Fitting a minibinder to a Vibrio DUF3024 protein

How can a small helical protein grip a surface that mixes greasy, aromatic and charged side chains? That is the problem posed by the strands and loops of this site on a DUF3024 domain-containing protein from Vibrio. Covering nonpolar atoms releases water, but polar groups covered along with them need new partners.

Target sequence: MGLVSLLQKQVESRAQIICSQRNKSLPAELGKASYEVTDNGVVFIKQHFLLDSTHCHYMLPVAKVIWSLEEEVWLLLVPDEINQTHWLPYPYLAQSQDITAIMREVDKDPKSVFWET

Starting binder: NKAKELARELMQALLEFVKRLAKEGKLGEIAKYFRISERTEEALKKIITPEQWKEYESFSKEERNAVLGFFIRRVHKNGIDFEDFFKDLEKAAQ

Backbone model:
């Protein structure tokens, strides 16, 4: 297993923990967290439910965490605020060599950018 | 009502915007992560015009995901409470 595969397993494991912890700690009315795997990272997704419904009504991406081979850092990206067509650097912590710092920012959401709770 | 009129104006703008982006090959990768339920689409069908629904229905899956994802994000960004918005959407779907 090469370095890139190890980094991918790390980011996936961290994403699972964050989503599981948030879903246990917060009411479903505020939405639930999930993630999808990409080639070089994960995309965090917020799931929204209607009241009195057991079905997910829609899912929207809120953050992307990827490893940059060229820069040898983790990048934290958010959807374009205006058009929602592409990923832009998260302005308060756009990159770090420390995946724990990136994941703490996603989990704690100190700027209320990702989860809006 | 006012929410229905707002939804129609926003939908018209987004249909034109997404059509332009798709023609230019600029939809990007974000739209592929949108997941919009059949229930949400059914509610939308009941609040927009038949002409808007026909155009929306003619779009590819990627284009439809983009239109609805952008619609929901714009509603949220404008400070409209999702619960009140969904109540209006569900009421319009009845």
């Amino acid at each position: 297993m090469g370095l890139v595969s190890l980094l991918q397993k790390q980011v996936e494991s961290r994403a699972q923990i964050i989503c599981s912890q948030r879903n246990k700690s917060l009411p479903a009315e505020l939405g639930k967290a999930s993630y999808e795997v990409t080639d070089n990272g994960v995309v965090f997704i917020k799931q929204h439910f209607l009241l009195d419904s057991t079905h997910c009504h829609y899912m929207l991406p809120v953050a992307k965490v990827i490893w940059s081979l060229e820069e040898e850092v983790w990048l934290l990206l958010v959807p374009d605020e205006i058009n929602q067509t592409h990923w832009l650097p998260y302005p308060y912590l756009a990159q770090s060599q420390d995946i724990t710092a990136i994941m703490r920012e996603v989990d704690k959401d100190p700027k209320s950018v990702f989860w809006e709770t | 009502n006012k929410a229905k009129e707002l939804a129609r104006e926003l939908m018209q703008a987004l249909l034109e915007f997404v059509k332009r982006l798709a023609k230019e090959g600029k939809l990007g990768e974000i739209a592929k992560y949108f997941r919009i339920s059949e229930r949400t689409e059914e509610a939308l069908k009941k609040i927009i015009t038949p002409e808007q629904w026909k155009e929306y229905e003619s779009f590819s899956k990627e284009e439809r995901n983009a239109v609805l994802g952008f619609f929901i994000r714009r509603v949220h960004k404008n400070g409209i409470d999702f619960e009140d918005f969904f109540k209006d959407l569900e009421k319009a779907a009845q």

All structures and outcomes here are computed from models of the interface, not measured. Each step makes swaps in the binder and is compared with the baseline, the best design so far. Swaps carry forward only when predicted affinity rises.

Q: What does Tyr33→Thr do in helix 2?

A: Predicted affinity falls. The tyrosine lies against target Glu36, Val43, Pro61 and Trp87, and with threonine the binder cannot be placed reliably. The short, branched side chain probably cannot cover the same patch.

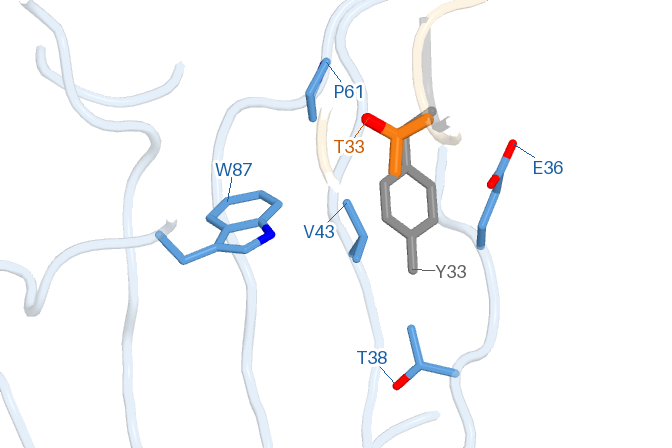
Tyr33→Thr near target Glu36, Val43, Pro61 and Trp87, with the old side chain gray, the new one orange and target residues blue. Here and below, any dashes link polar atoms that lie close in one sampled model; some don't hold up in repeat predictions, and the text doesn't count them.

Q: What about Tyr33→Lys + Ile72→Val?

A: Predicted affinity falls again, and the binding geometry is uncertain. Lysine replaces the ring with a charged chain, while valine shortens a helix 5 residue that touches target Tyr58 and Leu60. Either could be responsible.

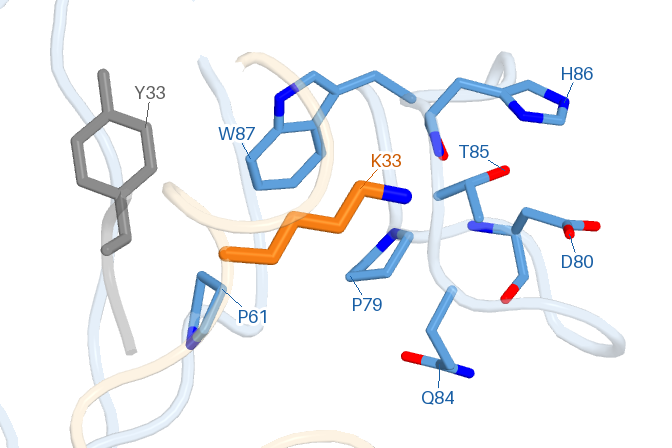
Tyr33→Lys overlaid on the baseline pose, near target Pro61, Pro79 and Trp87.

Q: How does Arg39→Ser + Phe70→Val fare?

A: The pair lowers predicted affinity. Arg39 in helix 3 meets target His57, and Phe70 in helix 5 meets target Gln84 and Thr85. Smaller side chains may fall short, but no dependable model confirms this.

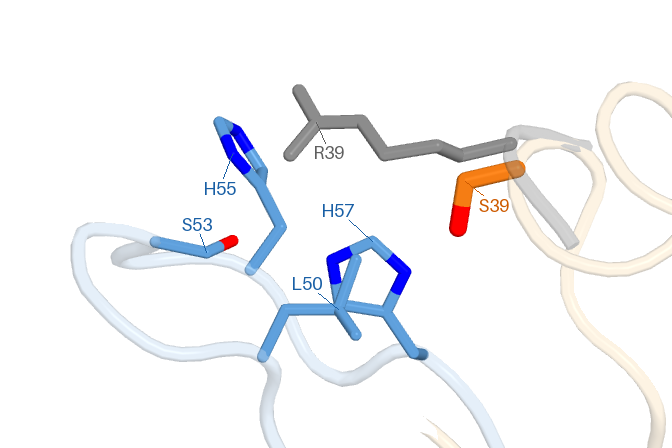
Arg39→Ser overlaid on the baseline pose, near target Leu50, His55 and His57.

Q: What follows from Phe17→Ile + Phe86→Asn?

A: Predicted affinity holds about level, so the baseline stays. In helix 1, isoleucine loses the ring's contacts with target Asn83 and Thr85. In helix 6, asparagine still touches target Leu50. Neither ring appears essential.

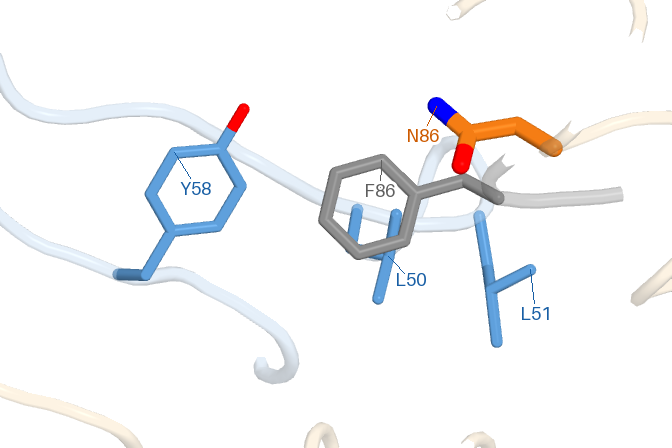
Phe86→Asn beside target Leu50, Leu51 and Tyr58.

Q: What happens with Glu29→Lys + Arg73→Tyr?

A: Predicted affinity falls, with no clear docking arrangement. Glu29 in helix 2 forms a salt bridge with target Lys64, which lysine would probably repel. Arg73 in helix 5 lies along target Leu60, Pro61, Pro79 and Gln84 and hydrogen-bonds to the Pro61 backbone. This step cannot separate the swaps.

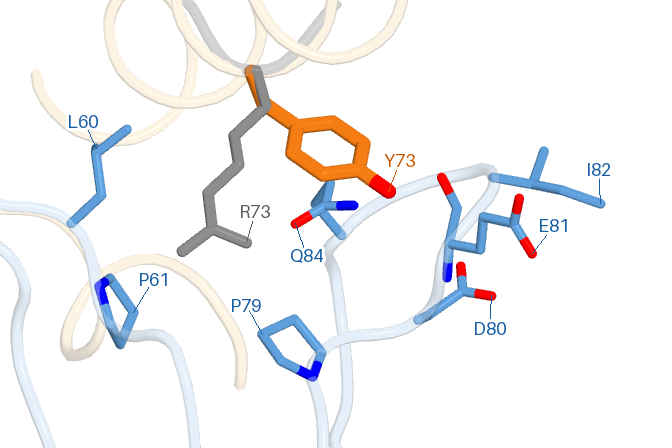
Arg73→Tyr overlaid on the baseline pose, near target Leu60, Pro61, Pro79 and Gln84.

Q: What does Glu83→Asp do in helix 6?

A: Predicted affinity rises, and Asp83 joins the baseline. The side chain keeps its charge but shortens by one carbon, grazing target Phe49 and Tyr58 instead of Leu51. Such faint contacts do not explain the gain.

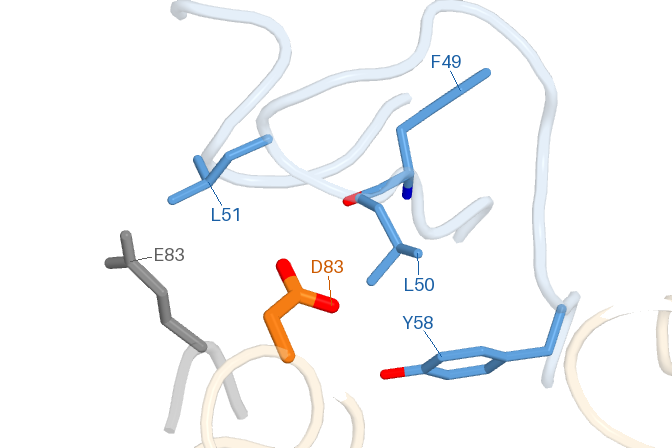
Glu83→Asp beside target Phe49, Leu51 and Tyr58.

Q: How about Phe34→Trp + Phe70→Thr?

A: Predicted affinity falls sharply, and the binder's position becomes doubtful. Phe34, in the loop after helix 2, rests on target Leu60 and Pro61, while Phe70 touches target Thr85. Tryptophan may crowd its site, threonine may cover too little, or both.

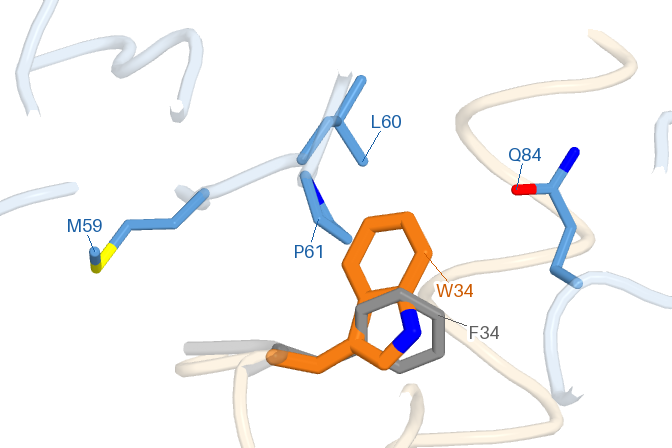
Phe34→Trp beside target Leu60, Pro61 and Gln84.

Q: Where does Tyr33→Trp + Arg74→Ile lead?

A: To a large fall in predicted affinity, without a trustworthy structure. Arg74 in helix 5 only brushes target Ile82, whereas Tyr33 is well engaged around target Pro61 and Trp87. An oversized ring is a plausible but unproven cause.

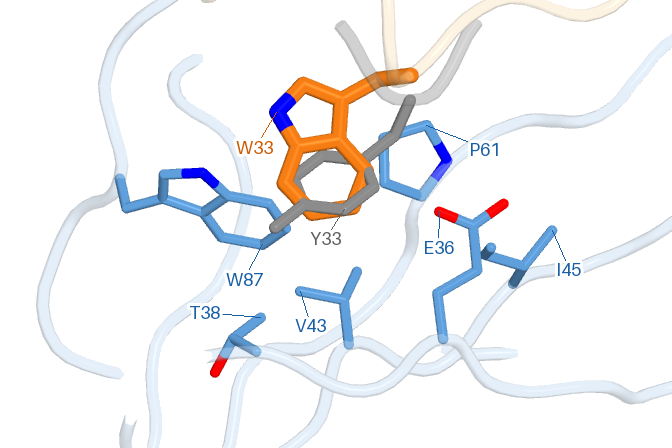
Tyr33→Trp beside target Glu36, Val43, Pro61 and Trp87.

Q: What is the effect of Glu29→Val?

A: Predicted affinity falls steeply, and no convincing complex emerges. Glutamate pairs with target Lys64 and lies against target Trp87. Valine is neutral and shorter, so this lone swap suggests that the charge, the reach or both matter.

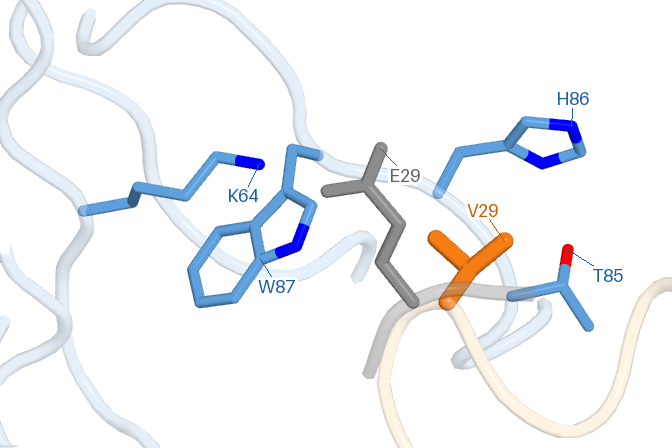
Glu29→Val beside target Lys64 and Trp87.

Q: And Arg39→Glu?

A: Predicted affinity is about unchanged, and the swap is not kept. The side chain moves from target Leu50 and His57 to His55 and Cys56, while binder Arg73 loses touch with target Pro79. Tolerating a charge reversal suggests a permissive position.

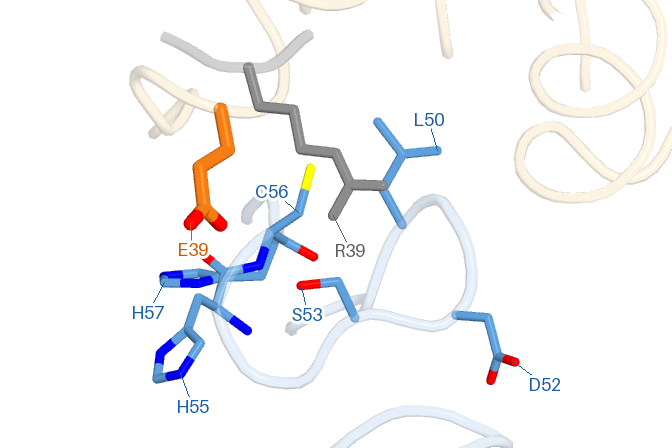
Arg39→Glu beside target Leu50, His55, Cys56 and His57.

Q: What does Phe34→Glu + Arg35→Met do in the loop?

A: Predicted affinity falls a long way, leaving the fit unresolved. Glutamate brings charge to a position facing nonpolar target Leu60 and Pro61. Methionine could in principle keep Arg35's backbone hydrogen bond to target Met59, but not its salt bridge to target Glu36. Both swaps may contribute.

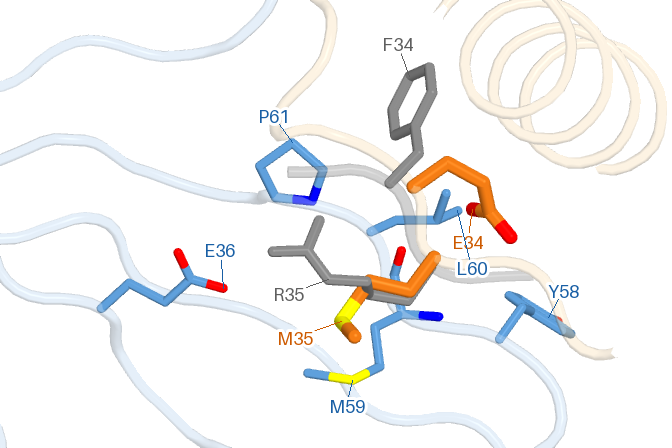
Phe34→Glu + Arg35→Met overlaid on the baseline pose, near target Glu36, Met59, Leu60 and Pro61.

Q: How does Phe86→Arg compare?

A: Predicted affinity falls. The ring leans on target Leu50, and the new contacts cannot be read reliably. Since asparagine is tolerated here in an earlier pair, arginine's length or charge is a likelier problem than polarity alone.

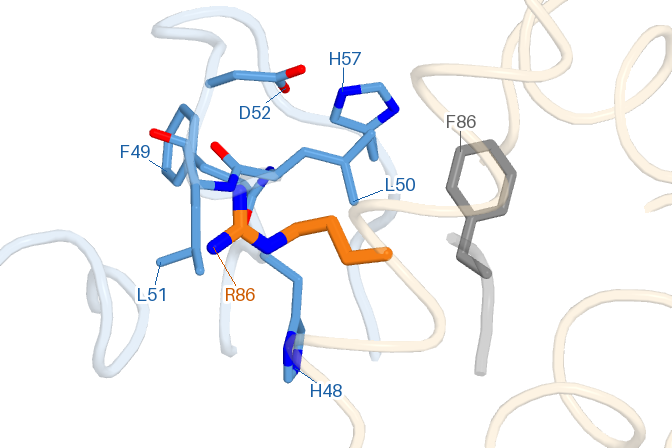
Phe86→Arg overlaid on the baseline pose, near target Phe49, Leu50 and His57.

Q: What comes of Phe82→Tyr in helix 6?

A: Predicted affinity falls sharply, and the model offers no settled placement. Phe82 sits against target Tyr58. Tyrosine adds only a hydroxyl, which may lack room or a hydrogen-bond partner.

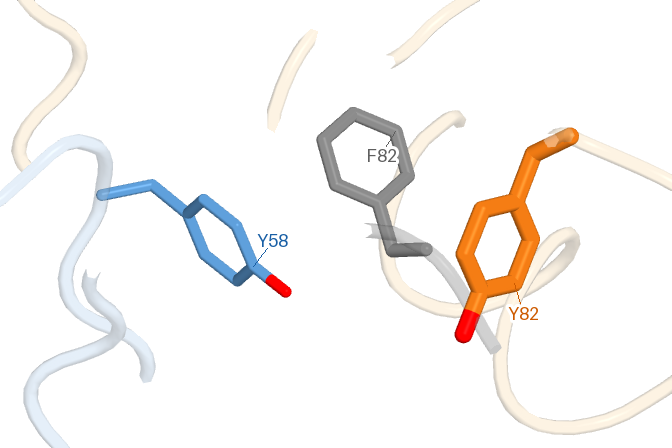
Phe82→Tyr overlaid on the baseline pose, near target Tyr58.

Q: What about Arg73→His + Arg74→Asp?

A: The fall in predicted affinity is large, and the new geometry is uncertain. Histidine may not reach target Leu60 and Pro79 as Arg73 does. Aspartate reverses the charge of a residue that skims target Ile82, next to acidic Glu81. Their effects cannot be separated.

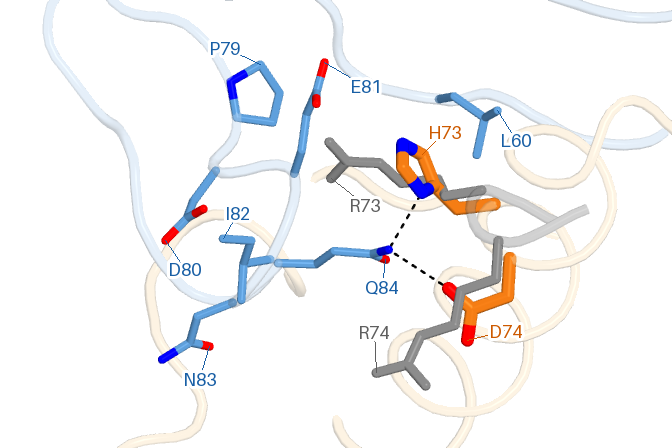
Arg73→His + Arg74→Asp beside target Leu60, Pro79, Glu81 and Ile82.

Q: How does Tyr33→Lys + Phe86→Val turn out?

A: Predicted affinity falls heavily, with no reliable bound structure. The binder gives up one ring facing target Val43, Pro61 and Trp87, and another facing target Leu50. The result fits a need for a ring at position 33, although lysine is not tested alone.

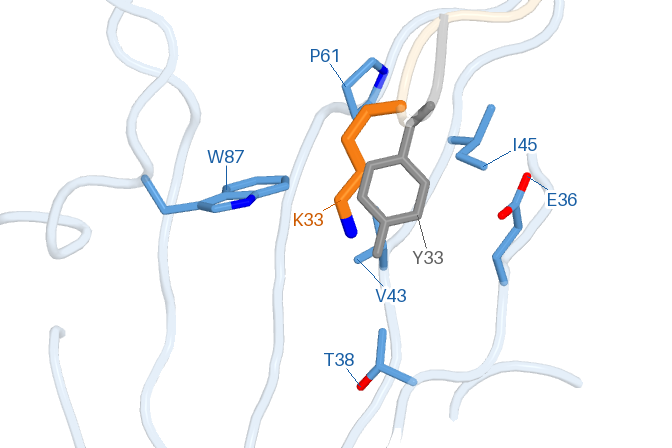
Tyr33→Lys overlaid on the baseline pose, near target Glu36, Val43, Pro61 and Trp87.

Q: What happens with Ile30→Met + Arg39→Asn?

A: Predicted affinity falls. Ile30 in helix 2 touches target Pro79, Thr85, His86 and Trp87, and methionine trades His86 for Pro61 and Gln84. Asn39 lets go of target Leu50 and His57, and binder Tyr33 loses target Trp87. The losses may outweigh the new contacts.

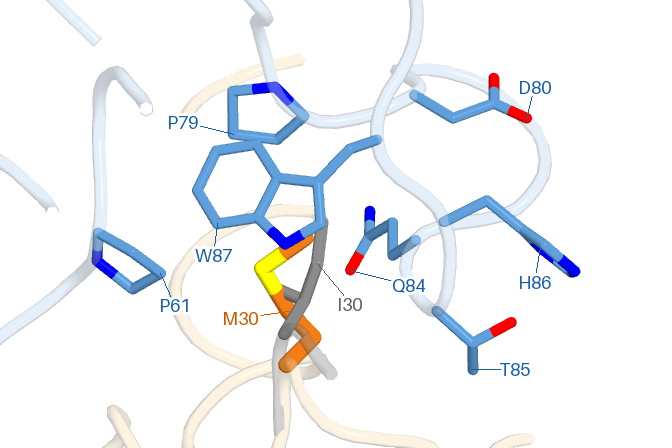
Ile30→Met beside target Pro61, Pro79, Gln84, Thr85, His86 and Trp87.

Q: What follows from Ile30→Pro + Phe34→Met?

A: Predicted affinity rises, and both swaps enter the baseline. Pro30 keeps target Thr85, His86 and Trp87 and exchanges Pro79 for Gln84. Met34 keeps target Leu60 and exchanges Pro61 for Gln84. Binder Tyr33 gains target Ile45, while binder Arg73 loses target Pro79. Proline often strains a helix, but here its compact ring and the flexible methionine may together suit the target loop.

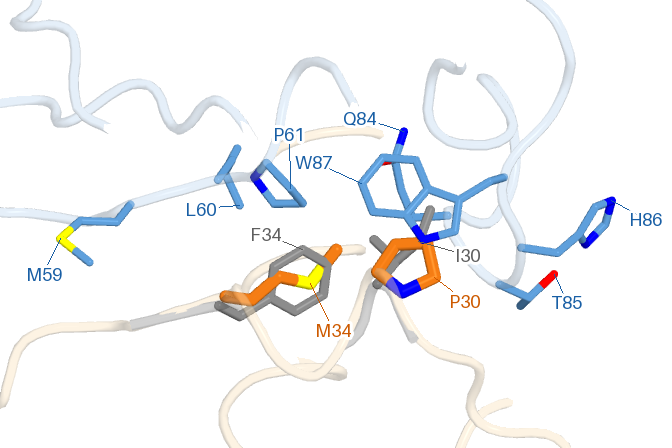
Ile30→Pro + Phe34→Met beside target Leu60, Gln84, Thr85, His86 and Trp87.

Q: How does Tyr33→Phe + Phe86→Leu fare?

A: The pair raises predicted affinity and is carried forward. Phe33 retains target Glu36, Val43, Pro61 and Trp87, though not Ile45. Leu86 leaves target Leu50 and just grazes His57. The hydroxyl at position 33 seems dispensable, but neither swap can claim the gain alone.

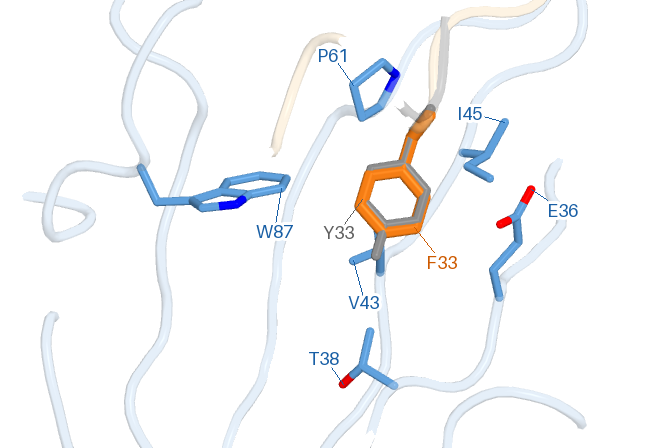
Tyr33→Phe beside target Glu36, Val43, Ile45, Pro61 and Trp87.

Q: What does Phe82→Tyr + Glu90→Ile do in helix 6?

A: Predicted affinity falls. Tyr82 still meets target Tyr58, but binder His76 loses its hydrogen bond and packing with that residue. Position 90 has no lasting target contact before or after. Given the earlier lone Phe82→Tyr, the hydroxyl is the likelier cause.

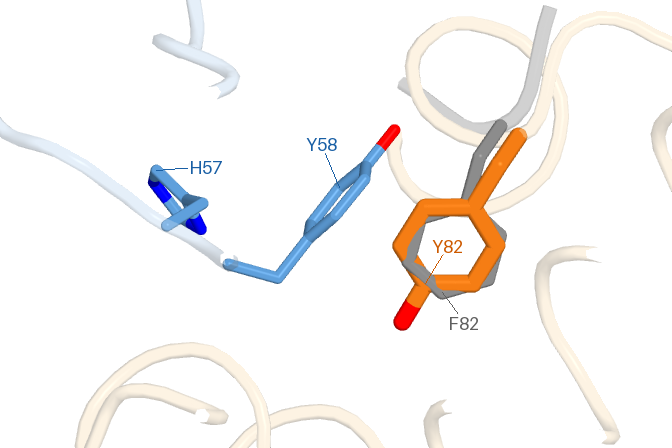
Phe82→Tyr beside target His57 and Tyr58.

The best design carries Ile30→Pro + Tyr33→Phe + Phe34→Met + Glu83→Asp + Phe86→Leu. Its predicted affinity is far above the starting binder's, and its interface is modelled with confidence.

Final binder: NKAKELARELMQALLEFVKRLAKEGKLGEPAKFMRISERTEEALKKIITPEQWKEYESFSKEERNAVLGFFIRRVHKNGIDFDDFLKDLEKAAQ

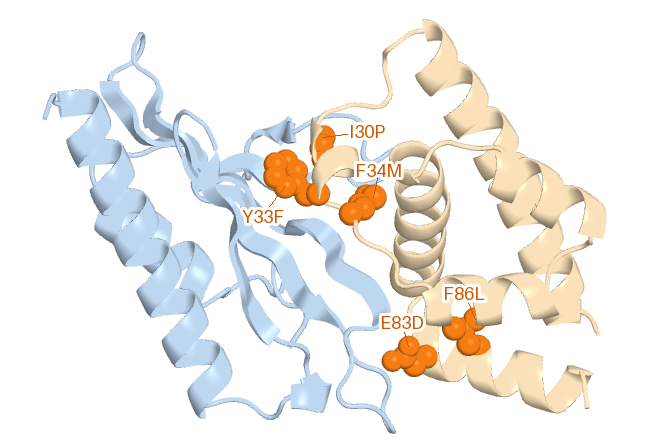
The whole final complex, with the target pale blue, the binder pale orange and side chains that differ from the start as orange spheres.

What does this target want from a binder? In helix 2, the predictions favor glutamate at 29 to pair with target Lys64, and a six-membered aromatic ring at 33 against target Val43, Pro61 and Trp87. They favor nonpolar Pro30 and Met34 together beside target Gln84. In helix 6 they prefer phenylalanine at 82 against target Tyr58, and aspartate at 83, which hydrogen-bonds to target His57 in the final model.

That model also uses binder Arg35 and Ser37 for backbone hydrogen bonds to target Met59 and His57, and binder Arg35 and Lys77 for salt bridges to target Glu36 and Glu81. Binder Ile72, Arg73 and His76 between them cover target Tyr58 and Leu60. None of these is tested alone. Binder positions 17, 39 and 86 appear more adaptable.

The predictions most clearly disfavor valine at binder position 29, threonine at 33, tyrosine at 82 and arginine at 86. With less certainty, paired swaps also argue against lysine or tryptophan at 33, glutamate or tryptophan at 34, shrinking Phe70 and replacing Arg73.